User: Here is the target, futalosine hydrolase from Sphingobacteriaceae: MKTLVVAATKAELAFFYQHFNLPGGDFVESKSFDVLITGVGMVATAFALGQHLSPKYNLVVNFGIAGCFNRNIELGTVLNITEDIFAELGAENGNEFISITDLGFGDNHYKSKTDKKVGLPLAKGITVNCVTGSEKSIASLVKRFSPTTESMEGAAVLYACKQQHIDCIQIRSVSNYVEPRNKENWKIGLAIKNLNDWAISFIGEMN
And here is the starting nanobody: DVQLQASGGGSVQAGGSLRLSCVASQNLSRFFALGWYRQVPGSQRERVALIFDDLIDYAGSVEGRFTISRDNAKNSIYLQMNNLKPEDSAVYYCRAEGRDDYWGQGTQVTVSS

The two are predicted to dock like this:
Amino acid sequence: MKTLVVAATKAELAFFYQHFNLPGGDFVESKSFDVLITGVGMVATAFALGQHLSPKYNLVVNFGIAGCFNRNIELGTVLNITEDIFAELGAENGNEFISITDLGFGDNHYKSKTDKKVGLPLAKGITVNCVTGSEKSIASLVKRFSPTTESMEGAAVLYACKQQHIDCIQIRSVSNYVEPRNKENWKIGLAIKNLNDWAISFIGEMN
Amino acid sequence: DVQLQASGGGSVQAGGSLRLSCVASQNLSRFFALGWYRQVPGSQRERVALIFDDLIDYAGSVEGRFTISRDNAKNSIYLQMNNLKPEDSAVYYCRAEGRDDYWGQGTQVTVSS
């Protein structure tokens, strides 16, 4: 039984690839774990996982960066995302949002595996197709979901793993605050370095 | 297709300085990581310096002595090497990572005691 390490982009695992001397490519097999680079966004992520998940995996660990709604959490902080919500899967009715769950067409809320060995601060995530960048959209999402983080893939990974009955852990580091877009305030390099340091330690201990 | 042309190597005595240059055939903005690596015969390449978005990182053996920098207008990355030691002798390779992974041809640095 193997662990599958998942990220949307190779950049989000750049230091992990270097540490373990992994070959290039979007799907990499090794002795203790395999790696899958899915592509950005929930559509690419769900498709790639649909093709690569199999009974040989007993754990998926999803790694990525995230936007953060909580200014008290420092950029570069690594978080255990214990639940994630498809924020856009539903219907709007004026200022109200009716989730796909309330419409009767499935679940929009997914949970990760509880694992005390992770040892990271806990957070609730939402998953979006468009990185949020307006005050109105931010206020609406905060009111609807009370999220800590925002990503483009998180709930899709949990969804795919649930469909295949495979446990999933999601780890994300904070690269930016959710605010009107200003990439000069983003700390993507710091976030990825910290994420990968944690990933190397956690995955390396499974050997 | 991206080409990286490394230059600036040579021979110096211990305590000396060299500046390596690497010119890319394309705009540096297409790469998420820019770095310098070195290799002695019979060993694997080791990373000595990296620019990764906002992050700059150095191998412990060169920290405080080497400085990586970039000039986007010239599509160039540089490695300023000060207080060189004999153990810094190696072939130095620049690397640019984006959708694909590109390496320069290497430039020899030789530090005599």
Where do they meet?

Reply: The site comprises two helical stretches of the target, one bearing K10, A11, A14, F15 and Q18, the other I188, G189, L190, I192 and K193. Loop residues W186 and K187 lead into the second. The nanobody approaches mainly through CDR2, helped by F32 in CDR1 and framework residue R47. Its numbering is sequential along the chain.

Every structure and effect on binding here comes from computation rather than measurement. Each mutant is built on and compared with the baseline, the best design so far.

User: What does F52Y/L55D do? In CDR2, F52 lies against target A14, F15, G189 and I192, and L55 against G189 and K193.

Reply: It brings a large predicted loss, with no reliable placement of the nanobody. Adding a hydroxyl and a charge to a mostly nonpolar contact may be costly, but neither substitution can be singled out.

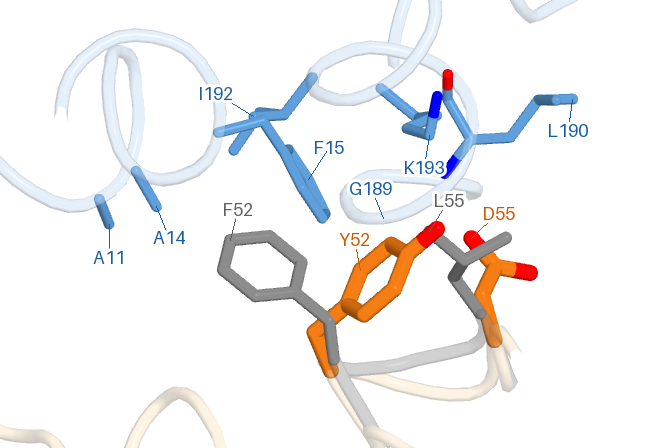
F52Y/L55D is overlaid on the baseline pose near target F15, G189 and K193, with old side chains gray, new ones orange and target residues blue. Only one of the repeated predictions is pictured each time, with dashes for its possible hydrogen bonds; only those that persist from model to model count as bonds in the text.

User: And D54E? D54 touches target K187 and hydrogen-bonds to the backbone of I188, G189 and L190.

Reply: That is predicted to be neutral, so D54 stays. Glutamate keeps those interactions and also touches G189. These target residues begin a helix, where exposed backbone NH groups welcome a negative charge, and either carboxylate can probably serve as a cap.

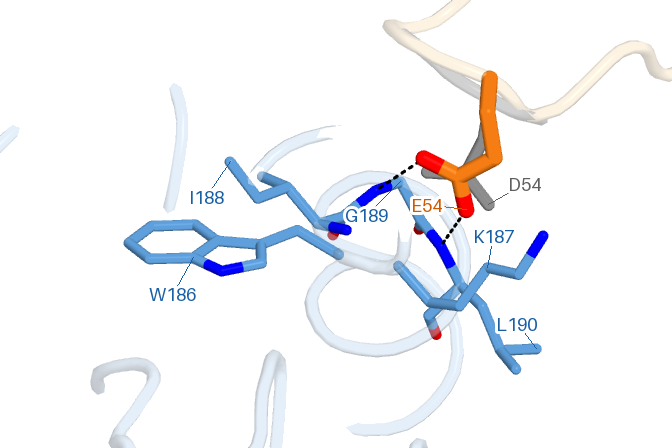
D54E is shown beside target K187, I188, G189 and L190.

User: Suppose it is paired with a neighbor, as D53L/D54E. D53 rests on target I188.

Reply: The pair scores above the baseline and replaces it. L53 contacts both I188 and G189, while E54 keeps the backbone bonds. Since D54E alone is neutral, the gain probably comes from leucine, a better partner than a charged aspartate for this nonpolar surface.

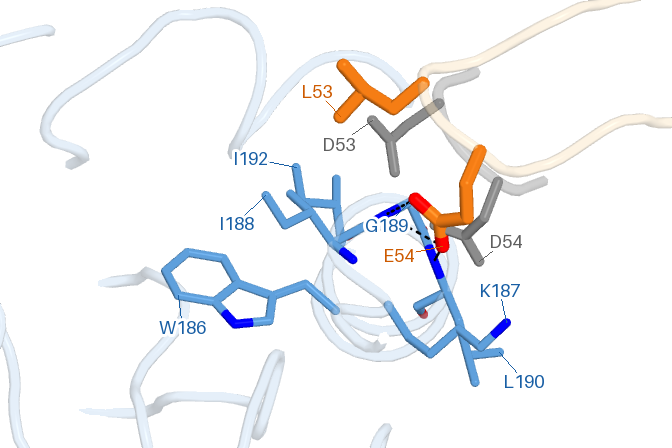
D53L/D54E is shown with target K187, I188, G189 and I192.

User: What about L53Y, replacing the leucine that lies on target I188 and G189?

Reply: This gives a predicted gain, and the baseline now carries Y53 and E54. Tyrosine retains leucine's contacts and reaches target A11 and I192 as well. Its broad ring seems to bridge the two helical stretches, covering more nonpolar surface.

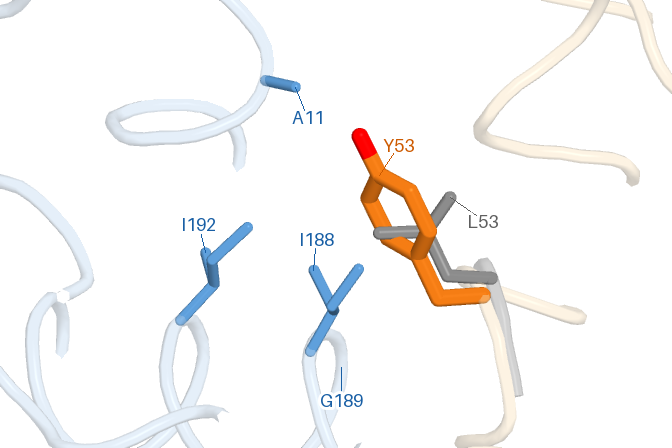
L53Y is shown among target A11, I188, G189 and I192.

User: How does E54Q fare? E54 touches target K187 and G189 and bonds to the backbone from I188 to L190.

Reply: It scores far below the baseline. Q54 gives up those contacts and bonds to the backbone of target W186 instead. A baseline salt bridge between nanobody E97 and target K10 also disappears. Glutamine is nearly the same shape as glutamate, so the charge is probably what suits the helix start.

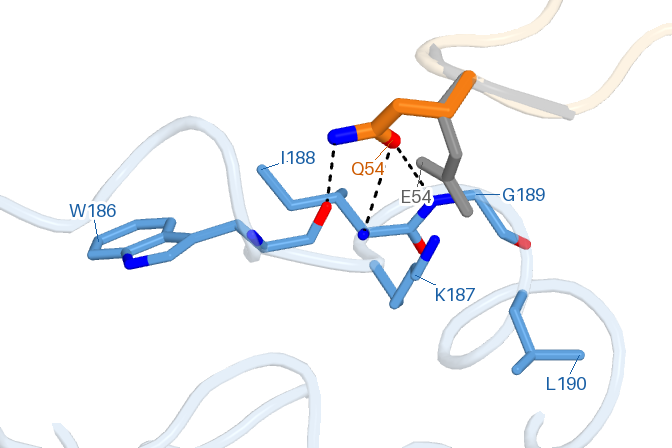
E54Q is shown beside target W186 through L190.

User: Consider Y53G/D101E. Y53 covers target A11, I188, G189 and I192, while D101 in CDR3 has no stable contact.

Reply: The predicted loss is large. Neither new residue holds a contact with the target. Removing the ring is the likelier cause, and glycine may also loosen CDR2, though D101E is not tested separately.

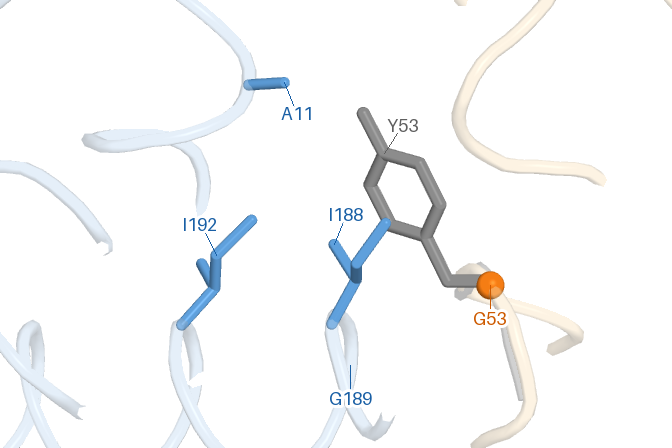
Y53G is shown with target A11, I188, G189 and I192.

User: What happens with Y53R/L55I, changing that same tyrosine and the leucine on target G189 and K193?

Reply: It is predicted to be strongly deleterious, and the model finds no dependable binding arrangement. Arginine would bring positive charge to a nonpolar patch near the helix start, and isoleucine branches closer to the backbone than leucine. Either could be responsible.

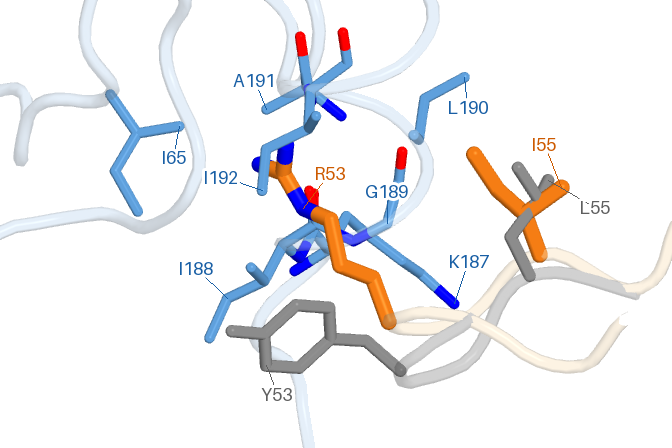
Y53R/L55I is overlaid on the baseline pose near target I188, G189 and I192.

User: How about L55F/E97L? L55 meets target G189 and K193, and E97 in CDR3 pairs with target K10.

Reply: This mutant falls far below the baseline in score. F55 touches the same residues as leucine, but L97 makes no lasting contact. That suggests the missing salt bridge matters, although a poorer fit of phenylalanine cannot be excluded.

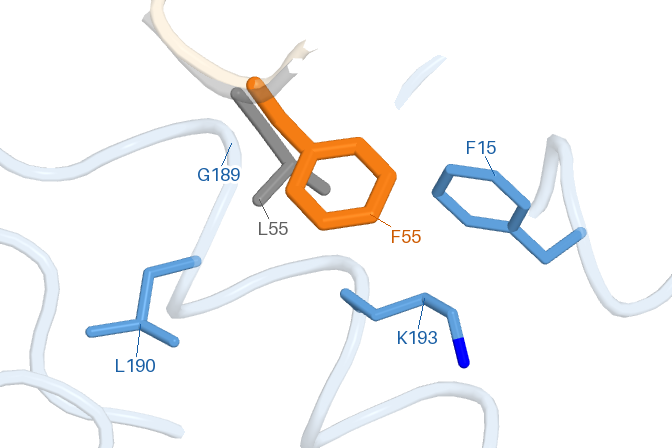
L55F is shown beside target F15, G189, L190 and K193.

User: And L50Y/L55Y? L50 in CDR2 leans on target F15, and L55 on G189 and K193.

Reply: The predictions show essentially no change, so the baseline stands. Y50 keeps F15 and adds a hydrogen bond to target Q18, while Y55 adds F15 to leucine's contacts. Target K10 trades nanobody E97 for D101 as its salt-bridge partner. There seems to be room for both rings, but the contacts do not explain why the additions bring no gain.

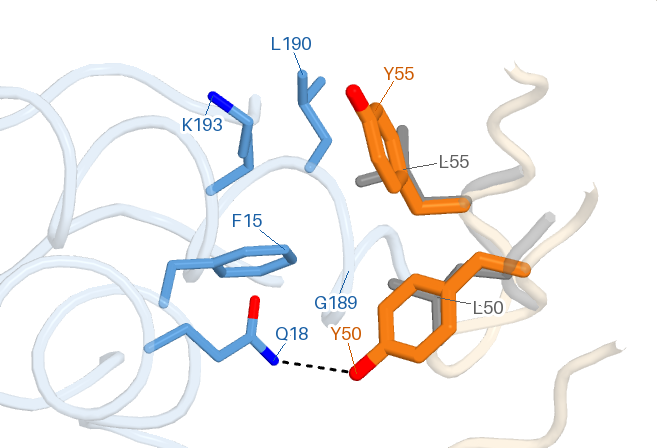
L50Y/L55Y is shown with target F15, Q18, G189 and K193.

User: What comes of E54Y/L55T, replacing the glutamate bonded to the target backbone and the leucine on G189 and K193?

Reply: A large predicted loss, with no convincing docked position. Tyrosine lacks the charge that appears to cap the helix, and threonine offers less nonpolar surface than leucine. The first explanation fits E54Q, but both may contribute.

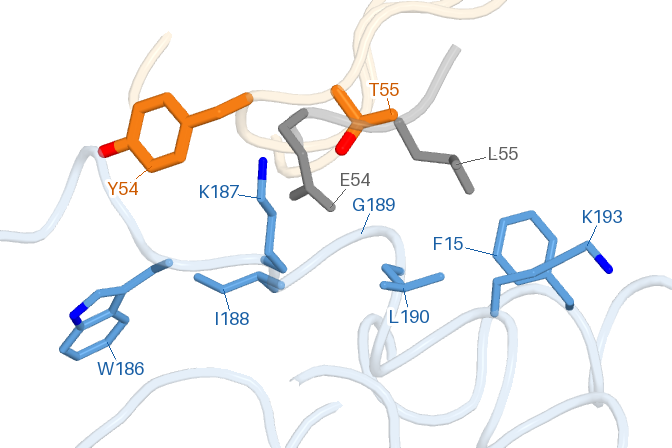
E54Y/L55T is shown near target K187 through L190 and K193.

User: Take F52Y/E54W. F52 sits against target A14, F15, G189 and I192, and E54 at the helix start.

Reply: It scores far below the baseline, and its placement is too uncertain to read contacts from. Tryptophan is bulky and cannot stand in for a carboxylate. F52Y again comes with another substitution, so the effect of its hydroxyl remains unknown.

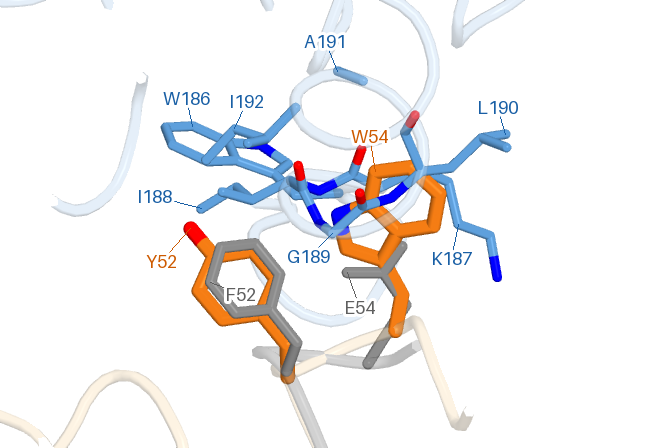
F52Y/E54W is overlaid on the baseline pose near target W186 through I192.

User: What does F52Q do on its own to that contact with A14, F15, G189 and I192?

Reply: It is predicted to be highly deleterious. Q52 retains only target F15. A flexible, polar amide probably cannot fill the nonpolar space between the helices as the phenyl ring does.

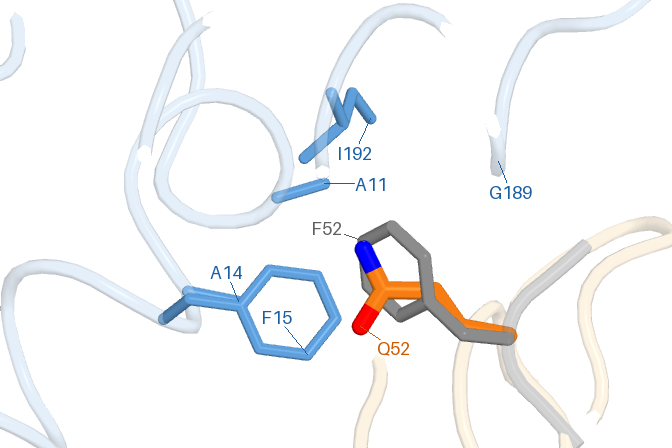
F52Q is shown among target A14, F15, G189 and I192.

User: What about L50F/L55P, at the leucines touching target F15 and target G189 and K193, respectively?

Reply: The result is a large predicted loss. F50 still meets F15, but P55 keeps only G189, and nanobody R47 loses its hydrogen bond to target Q18. Proline may distort CDR2 as well as falling short of K193, though F50 could share the blame.

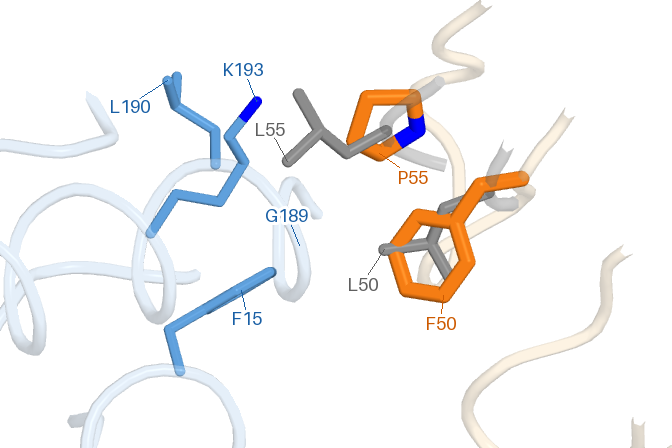
L50F/L55P is shown with target F15, G189, L190 and K193.

User: And E54G, removing the side chain that bonds to the backbone of target I188, G189 and L190?

Reply: That mutant scores far below the baseline and has no trustworthy pose. Glycine supplies nothing to cap the helix and adds flexibility. Together with E54Q, it suggests that the carboxylate anchors the interface.

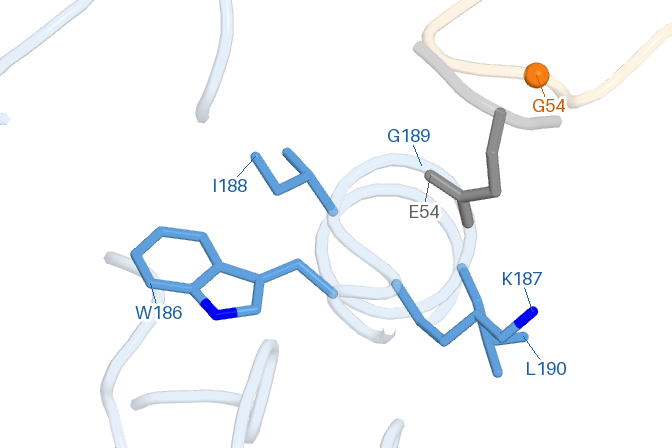
E54G is shown beside target W186 through L190.

User: How does F52L/Y53L do? Both rings touch target G189 and I192, with F52 also on A14 and F15, and Y53 on A11 and I188.

Reply: It is predicted to be strongly deleterious. L52 loses A14 and picks up K193, while L53 loses A11 and I192. Elsewhere, nanobody D57 forms a salt bridge with target K193 and nanobody R95 touches target Q18, but these do not compensate. Y53L undoes an earlier gain, and shrinking both rings probably leaves the space between the helices poorly filled.

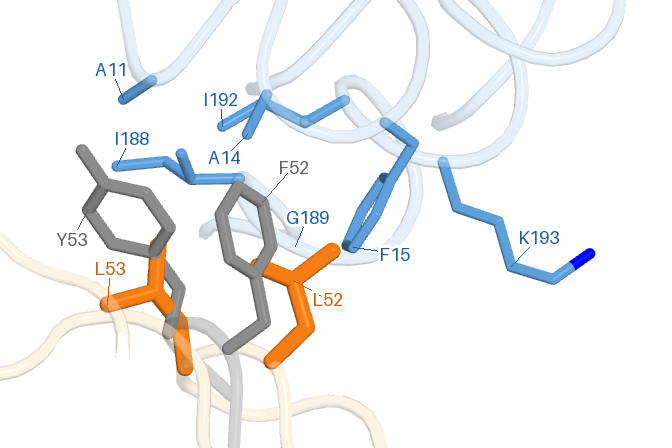
F52L/Y53L is shown among target A11, A14, F15, I188, I192 and K193.

User: Which design comes out best, then?

Reply: The one carrying D53Y/D54E, which scores far above the starting nanobody, with a moderately confident predicted interface: DVQLQASGGGSVQAGGSLRLSCVASQNLSRFFALGWYRQVPGSQRERVALIFYELIDYAGSVEGRFTISRDNAKNSIYLQMNNLKPEDSAVYYCRAEGRDDYWGQGTQVTVSS

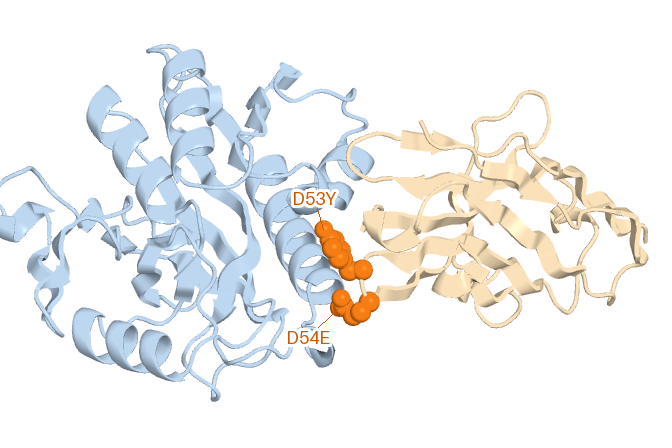
The final complex is shown with the target pale blue, the nanobody pale orange and the side chains that differ from the start as orange spheres.

User: So what does this target want from a binder?

Reply: The predictions favor aromatic rings beside an acidic anchor in CDR2. F52 covers target A14, F15, G189 and I192. At nanobody position 53, facing target A11, I188, G189 and I192, tyrosine outscores leucine, which appears better than aspartate. Position 54 calls for aspartate or glutamate to meet the target backbone from I188 to L190.

Around that core, nanobody positions 50 and 55 suit leucine, or tyrosine when changed together, against target F15, G189 and K193. It also seems worth preserving nanobody R47's bond to target Q18 and an acidic CDR3 partner for target K10.

The clearest things to avoid are losing the charge at 54 and putting glutamine in place of the ring at 52. Glycine or arginine at 53, and aspartate, threonine, isoleucine, phenylalanine or proline at 55, appear only in poorly scoring double mutants, so the case against each is less certain.